# Interface replacements in a minibinder against L-rhamnose mutarotase

The target was L-rhamnose mutarotase from Actinomycetes: MGKDAVEKRARQILDSTSQKSSHRRCFLLRVKPERLDEYLDVHQAVWAEMRQALTEAGWRNYSLFVQVETGMVVGYYEAEDVAEADRAMAAKEVNTRWQAEMAQYFVQPNGGTNKVLPQYFYLP

The starting design was a 94-residue minibinder: SDKARLKRIRDVAKAALEDLLGDLAKKVTLVPYRNEKGQLYVAVDARKLKEAVPDDDDFDALIQEIHDAIAAKLKANVDTGDIAAVVVTGNIPN

Predicted complex (target, then binder):
Amino acid sequence: MGKDAVEKRARQILDSTSQKSSHRRCFLLRVKPERLDEYLDVHQAVWAEMRQALTEAGWRNYSLFVQVETGMVVGYYEAEDVAEADRAMAAKEVNTRWQAEMAQYFVQPNGGTNKVLPQYFYLP
Amino acid sequence: SDKARLKRIRDVAKAALEDLLGDLAKKVTLVPYRNEKGQLYVAVDARKLKEAVPDDDDFDALIQEIHDAIAAKLKANVDTGDIAAVVVTGNIPN
Repeated sequence: MGKDAVEKRARQILDSTSQKSSHRRCFLLRVKPERLDEYLDVHQAVWAEMRQALTEAGWRNYSLFVQVETGMVVGYYEAEDVAEADRAMAAKEVNTRWQAEMAQYFVQPNGGTNKVLPQYFYLP
Repeated sequence: SDKARLKRIRDVAKAALEDLLGDLAKKVTLVPYRNEKGQLYVAVDARKLKEAVPDDDDFDALIQEIHDAIAAKLKANVDTGDIAAVVVTGNIPN
């Protein structure tokens, strides 16, 4: 019973904290561990059209980090406004094609797009 | 030709969507294409559908139904080669 109360309180803190920002976003993905090497290989040659789309959408300092043992991937990027940057990427057909080809690598189809992580601490 | 084949794939997938979803099919965009490796895809952009199905479990179940309906219709109505029907539900360019 404490678990539900703890989660509710944590969400209240995360919703109200002054340390979050519209300029930064962090997210989680779960790659199938048995397909991780293929997934990493693909990212050594990301499509030129896809790299251009990210730049045009205002994504900056976009980094992907992986825990090899589990296939857990942490993504981080910056933008003038991450909500606007997300919307701009959603409108790009190349992103739809990229995600369709990447889906085979994820434990959950579409890479768990529901896994945006809230920021609760920031030291400039 | 590839144009004719891609058009047929889109038309068949659209019919499957309309049969399953009725007017909600308007929230789904179909992107048939052949990639640089020659593989055929129909990317099914269902991102706008989430607003009509806010419960996550109901949404996940619907996404599976959409995939299965399109895959079945393509198999029945198009020379099925290796066409990957993939439903896209998120914005993250992973």

All structures and effects described here came from computational prediction, and none was confirmed by experiment.

## The binder's sheet against the target helix

When introduced into the starting design, V31→E impaired predicted binding. In the binder's first strand, V31 had rested against target E93 and R97. The glutamate placed a negative charge near E93, and repulsion probably contributed to the accompanying shift in pose, in which binder V86 and V88 lost their packing against target A100.

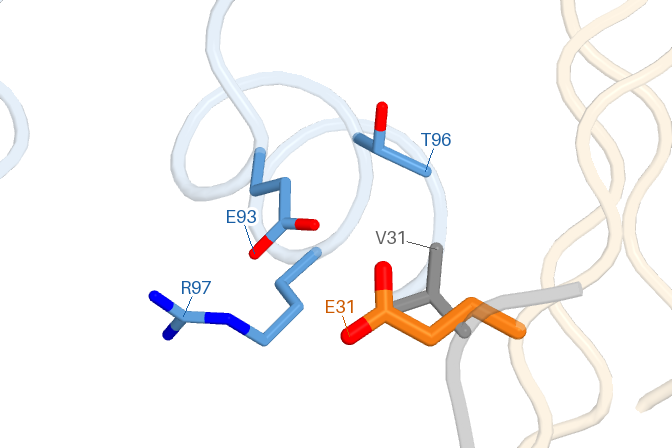
V31→E, with the old side chain in gray, the new one in orange, and target E93, T96 and R97 in blue. The close-ups each come from a single predicted structure, whose polar contacts are dashed; the text counts only contacts that most of the models share.

In our computational screen, Y33→N was predicted to weaken binding. This first-strand tyrosine had lain against target R97 and E101, hydrogen bonding to both E101 and the R97 backbone. Asparagine, apparently too short to do the same, only grazed target E93 and R97, and binder N35 also lost its hold on E101.

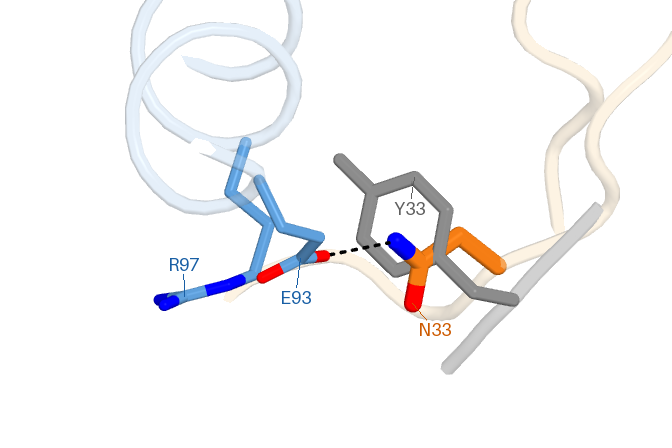
Y33→N near target E93 and R97, with the old binder superimposed on the new pose.

With Y41→R, predicted affinity was essentially neither raised nor lowered relative to the current lead, still the starting design. The second-strand tyrosine had covered target A100 and E101, whereas arginine scarcely reached E101. Binder Y33 gained packing against A100, which may have compensated. The replacement was not kept.

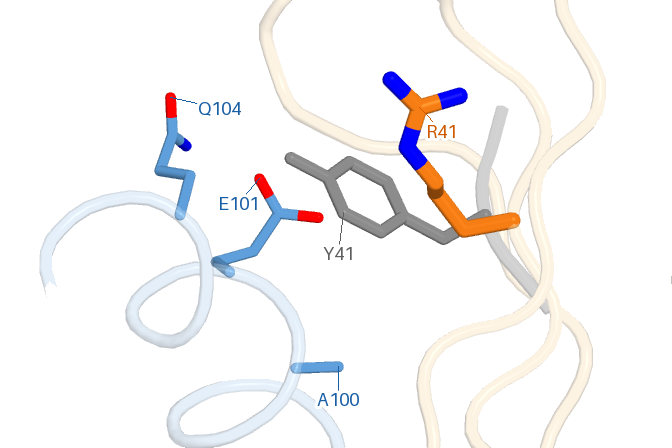
Y41→R beside target A100, E101 and Q104.

Introducing N35→R severely impaired predicted binding. In the first strand, N35 had hydrogen bonded to target E101. Arginine formed a salt bridge there and a hydrogen bond to target Q104, but binder Y33 lost its packing against target R97 and E101 and its bond to the R97 backbone. An attractive charge pair thus seemed to come at the expense of a more valuable neighbour.

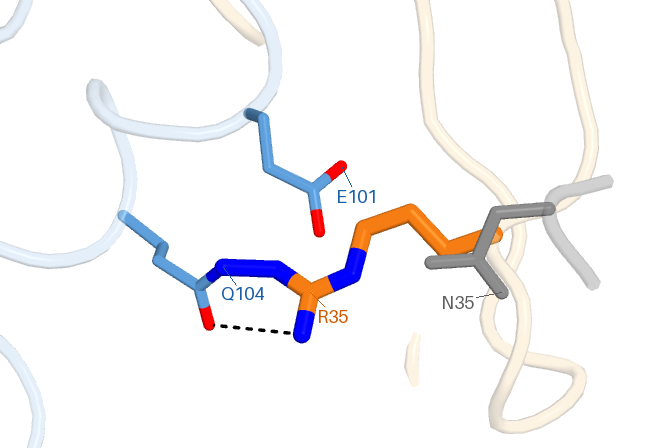
N35→R with target E101 and Q104, the old binder overlaid on the new pose.

The double mutant Y33→F/A43→E was predicted to weaken binding greatly, and it could not be placed reliably on the target. Phenylalanine lacked the hydroxyl available to binder Y33 for hydrogen bonding, while glutamate added bulk and charge where second-strand A43 had lightly met target T96 and A100. Either change could have been responsible.

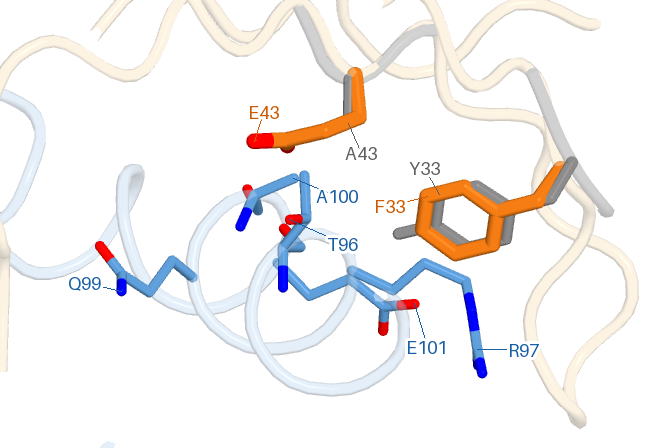
Y33→F/A43→E superimposed on the earlier pose, with target T96, R97, A100 and E101.

## The third strand and its surroundings

For N35→H/G90→L, computed affinity fell far below that of the current lead. Binder N35 had bonded to target E101, and G90, in the C-terminal loop, had bonded through its backbone to target Q99. Leucine may have restricted a conformation that glycine allowed, but no dependable pose emerged, and the effects of the two replacements could not be separated.

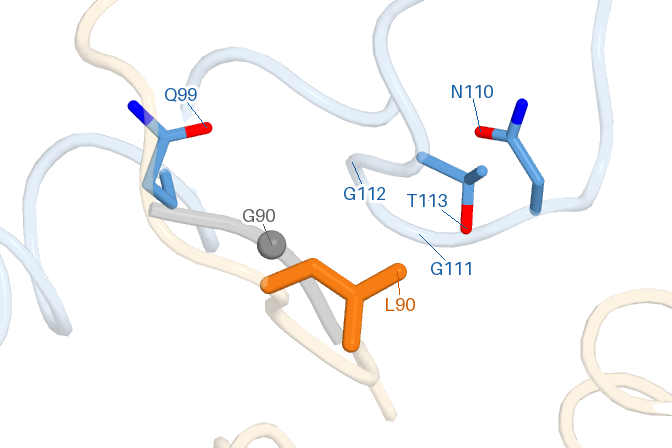
G90→L among target Q99, N110, G111 and G112.

When introduced together, V87→L/T89→R strongly impaired modelled binding. Both third-strand positions had contacted target N110, V87 through a backbone hydrogen bond and T89 through packing. Exchanging two β-branched residues, which generally suit strands, for longer ones may have disturbed this strand, although the complex was too uncertain to show how.

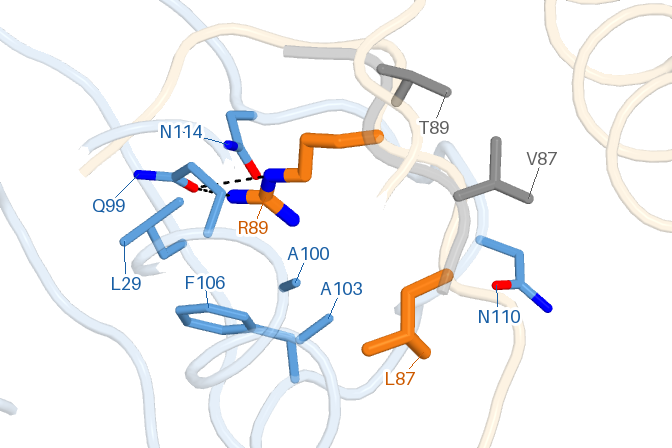
V87→L/T89→R near target Q99, A100, A103 and N110.

In the screen, D45→P/V87→F was predicted to weaken binding sharply. Binder D45, in the second strand, had made only marginal contact with target T96, but proline there removed a backbone amide hydrogen and could have distorted the sheet. Phenylalanine also added considerable bulk at binder position 87. Without a credible pose, neither explanation could be preferred.

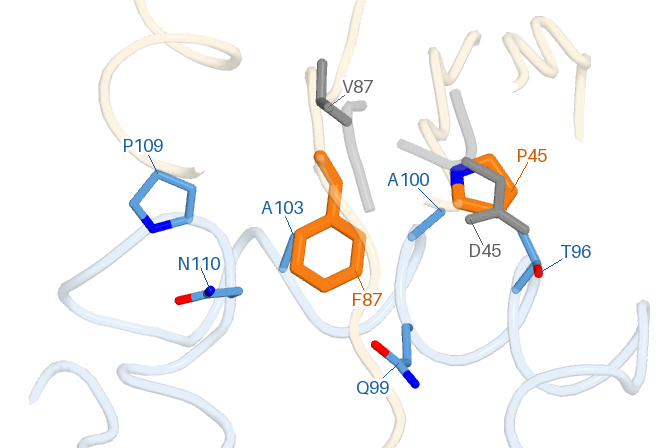
D45→P/V87→F with target T96, A100, P109 and N110.

With V87→L alone, predicted affinity was again greatly lowered, and the binder's placement was unresolved. Leucine was therefore sufficient for a large loss without T89→R. Because valine had bonded to target N110 through its backbone, its side chain probably mattered for strand shape or fit, consistent with the losses in every mutant that enlarged it.

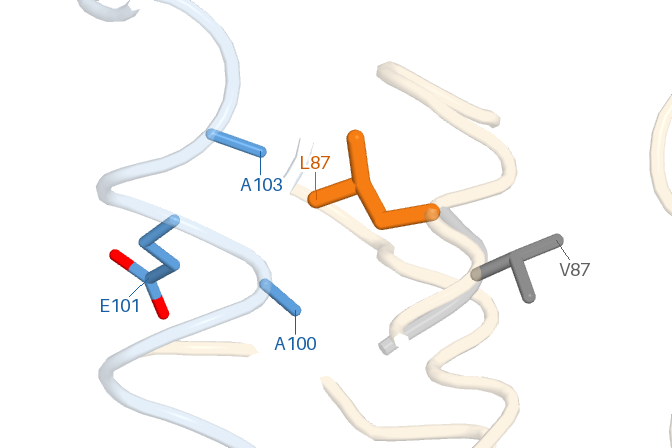
V87→L overlaid on the earlier pose, beside target A100, E101 and A103.

## The sheet face and its flanking contacts

Introducing Y33→K/A43→L impaired predicted binding. Lysine kept no stable contact in place of the tyrosine's interactions with target R97 and E101, despite its potential to pair with the glutamate. Leucine only brushed target A100, much as alanine had, and binder N35 lost its contacts with E101.

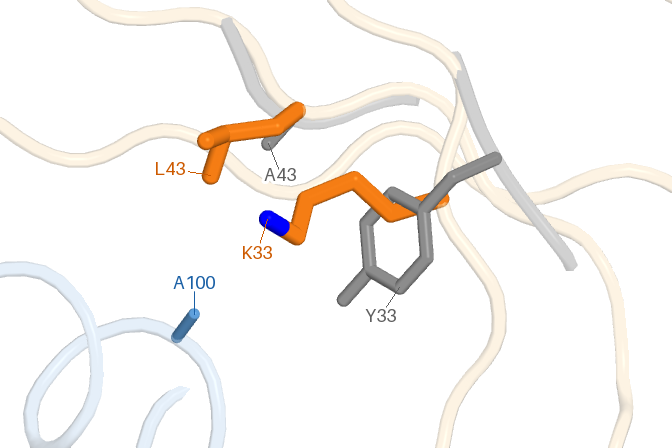
Y33→K/A43→L near target A100, with the old binder superimposed on the new pose.

The replacement Y41→V was predicted to strengthen binding, and this mutant became the current lead. Valine gave up the ring's packing against target A100 and E101, retaining only slight contact with A100, and the pose shifted. Binder T29 now bonded to the backbone of target A90, and binder T29 and A43 settled against target T96. These gains apparently outweighed the lost hydrogen bonds from binder N35 to target E101 and from binder R47 to T96, suggesting that the smaller side chain helped by letting the sheet reseat.

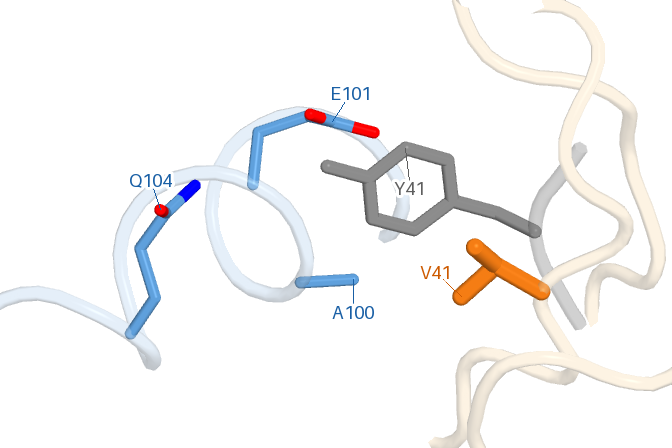
Y41→V beside target A100, E101 and Q104.

Relative to this new lead, K48→S lowered predicted affinity. In the binder's third helix, K48 had leaned on target A90, whereas serine made no lasting contact. The newly acquired contacts of binder T29 and A43 with target A90 and T96 also disappeared, so the lysine may have been supporting the shifted pose.

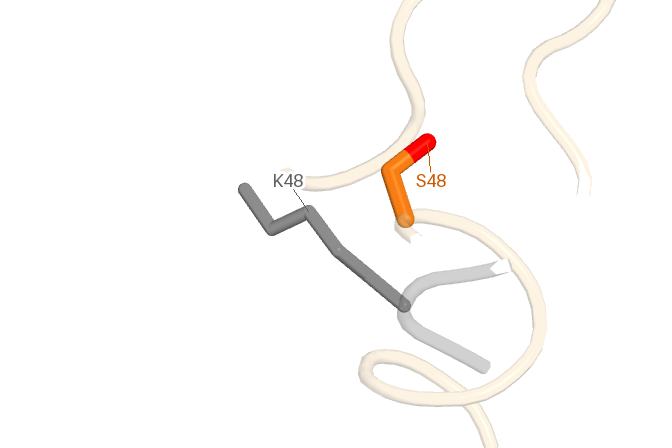
K48→S with the old binder overlaid on the new pose and no target residue near enough to draw.

When introduced into the C-terminal loop, I92→D impaired modelled binding. Isoleucine had nestled against target F27, W59 and N114. Aspartate hydrogen bonded to N114 and, through its backbone, to target Q99, but it lost W59 and approached the like charge of target D86. The polar bonds probably could not repay the cost of placing a carboxylate among aromatic and acidic residues.

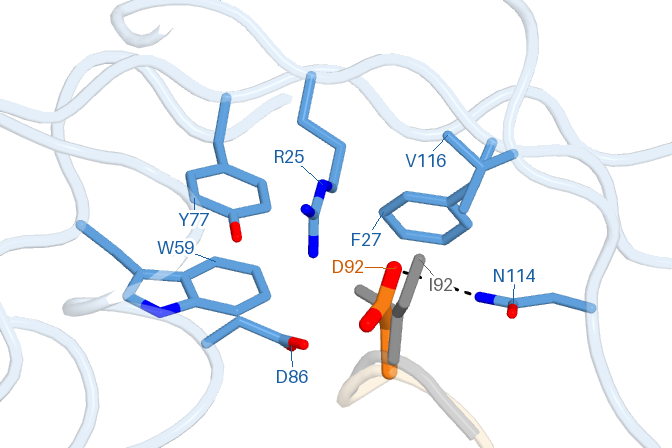
I92→D among target F27, W59, D86 and N114.

On its own, Y33→K was predicted to weaken binding severely in the current lead. The tyrosine had retained its packing and hydrogen bonds with target R97 and E101 after the shift, and the lysine mutant had no well-defined pose. Together with the earlier mutants at this position, this suggested a need for both a broad ring and a polar tip.

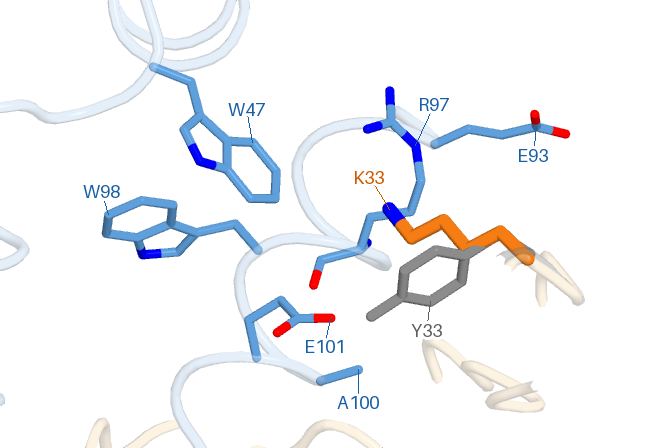
Y33→K superimposed on the earlier pose, with target R97, W98, A100 and E101.

With V41→I/D45→N, computed affinity was raised, and both second-strand replacements were carried into the current lead. Isoleucine made glancing contact with target E101 as well as A100. Asparagine stayed against target T96, giving up the aspartate's charge and its hydrogen bond to target N95. Elsewhere, binder T89 and the N91 backbone gained hydrogen bonds to target Q99, although binder N94 lost its own. These adjustments may have helped, but neither replacement could be credited alone.

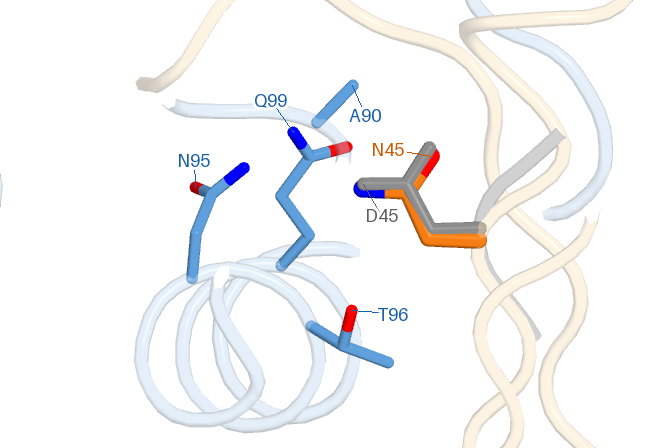
D45→N with target A90, N95, T96 and Q99.

## The third helix and the C-terminal loop

Introducing E51→Q had no appreciable effect on predicted binding, and it was not retained. In the binder's third helix, E51 had formed a salt bridge with target R87, which glutamine only skimmed. The charge pair thus appeared to contribute little, as is common where water competes for charged groups.

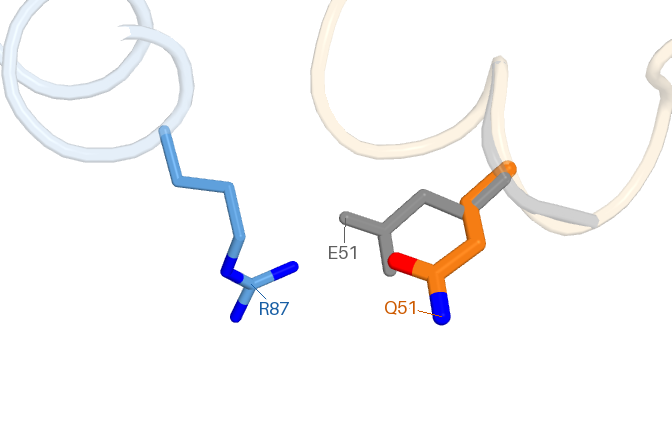
E51→Q beside target R87.

In the screen, E51→D/N94→L was predicted to leave binding about unchanged, and the current lead stood. Aspartate preserved the salt bridge with target R87. At the binder's C-terminus, leucine added target F27 and L64 to the asparagine's packing partners, L29 and F106, while backbone hydrogen bonding moved from target Y39 and H43 to W98. Binder T89 also lost its bond to target Q99, so hydrophobic gains and polar losses may have cancelled.

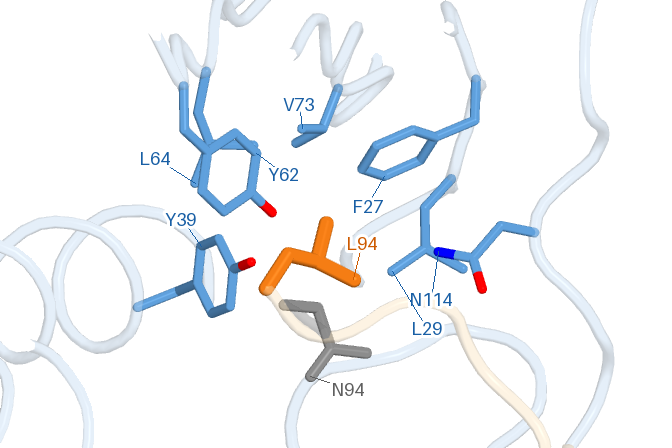
N94→L among target F27, L29, Y39 and L64.

When K48→S was made in the lead carrying I41 and N45, predicted affinity was raised, and this mutant became the current lead. Serine kept only a trace of the lysine's contact with target A90, while binder P93 exchanged packing against target N95 for the more hydrophobic L54. These small changes did not fully explain the gain. Unlike in the earlier K48→S mutant, however, binder T29 and A43 lost no contacts, suggesting that the effect depended on the surrounding sequence.

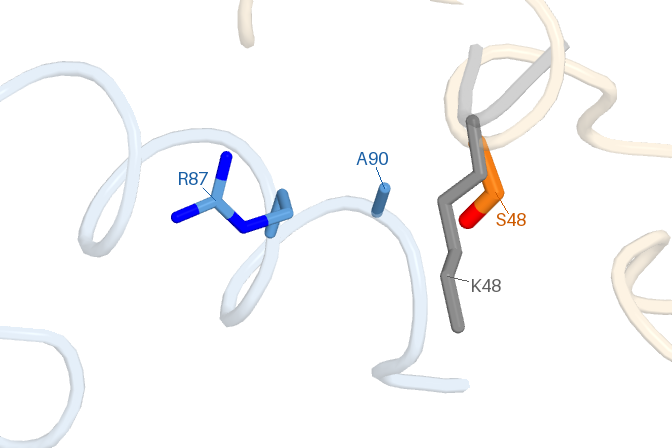
K48→S near target R87 and A90.

Introducing P93→I impaired predicted binding. This loop proline had fitted against target L54, W59 and M89. Isoleucine kept L54, W59 and the backbone bond to target Y62, and traded M89 for packing against target M50 and Y62. The contacts offered no clear reason for the loss, although proline's rigid ring may have held the loop in a suitable shape.

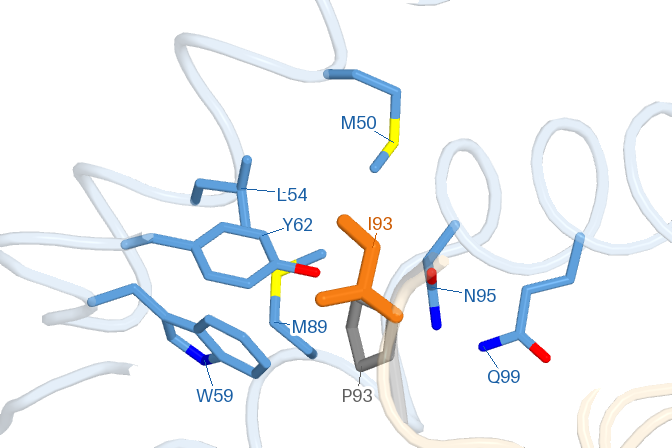
P93→I among target M50, L54, W59, Y62 and M89.

## The interface as a whole

The best design carried Y41→I/D45→N/K48→S and was predicted, with a confidently modelled interface, to bind far better than the starting design: SDKARLKRIRDVAKAALEDLLGDLAKKVTLVPYRNEKGQLIVAVNARSLKEAVPDDDDFDALIQEIHDAIAAKLKANVDTGDIAAVVVTGNIPN

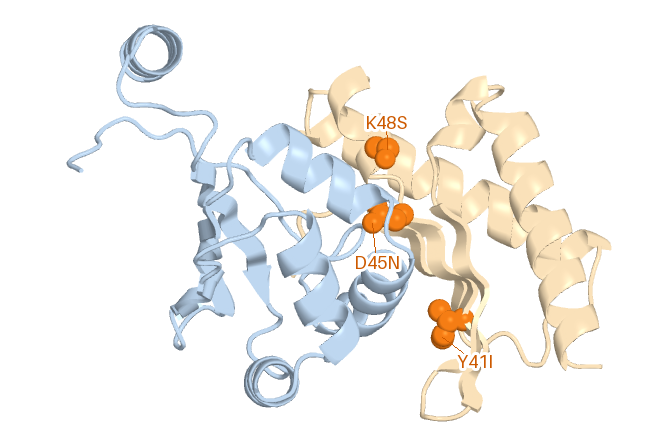
The final complex, with the target in pale blue, the binder in pale orange and the side chains that differ from the start as orange spheres.

Against the target helix spanning E93 to E101, the predictions favored a sheet with tyrosine at binder position 33, flanked by compact, uncharged V31 and N35. They preferred a β-branched aliphatic residue at binder position 41 and valine at 87. Binder A43 and N45 lay against target T96, while binder T29 and T89 supplied hydrogen bonds to the target's A90 backbone and Q99.

In the hydrophobic region formed by target F27, L54, W59 and M89, the predictions favored a loop with nonpolar I92 and rigid P93, held also by backbone hydrogen bonds. Binder positions 51 and 94 tolerated the replacements tried, and serine at 48 was favored only once I41 and N45 were present.

The predictions argued against placing acidic side chains near target E93 or D86, enlarging binder V87, and replacing or displacing binder Y33, even in exchange for a new salt bridge.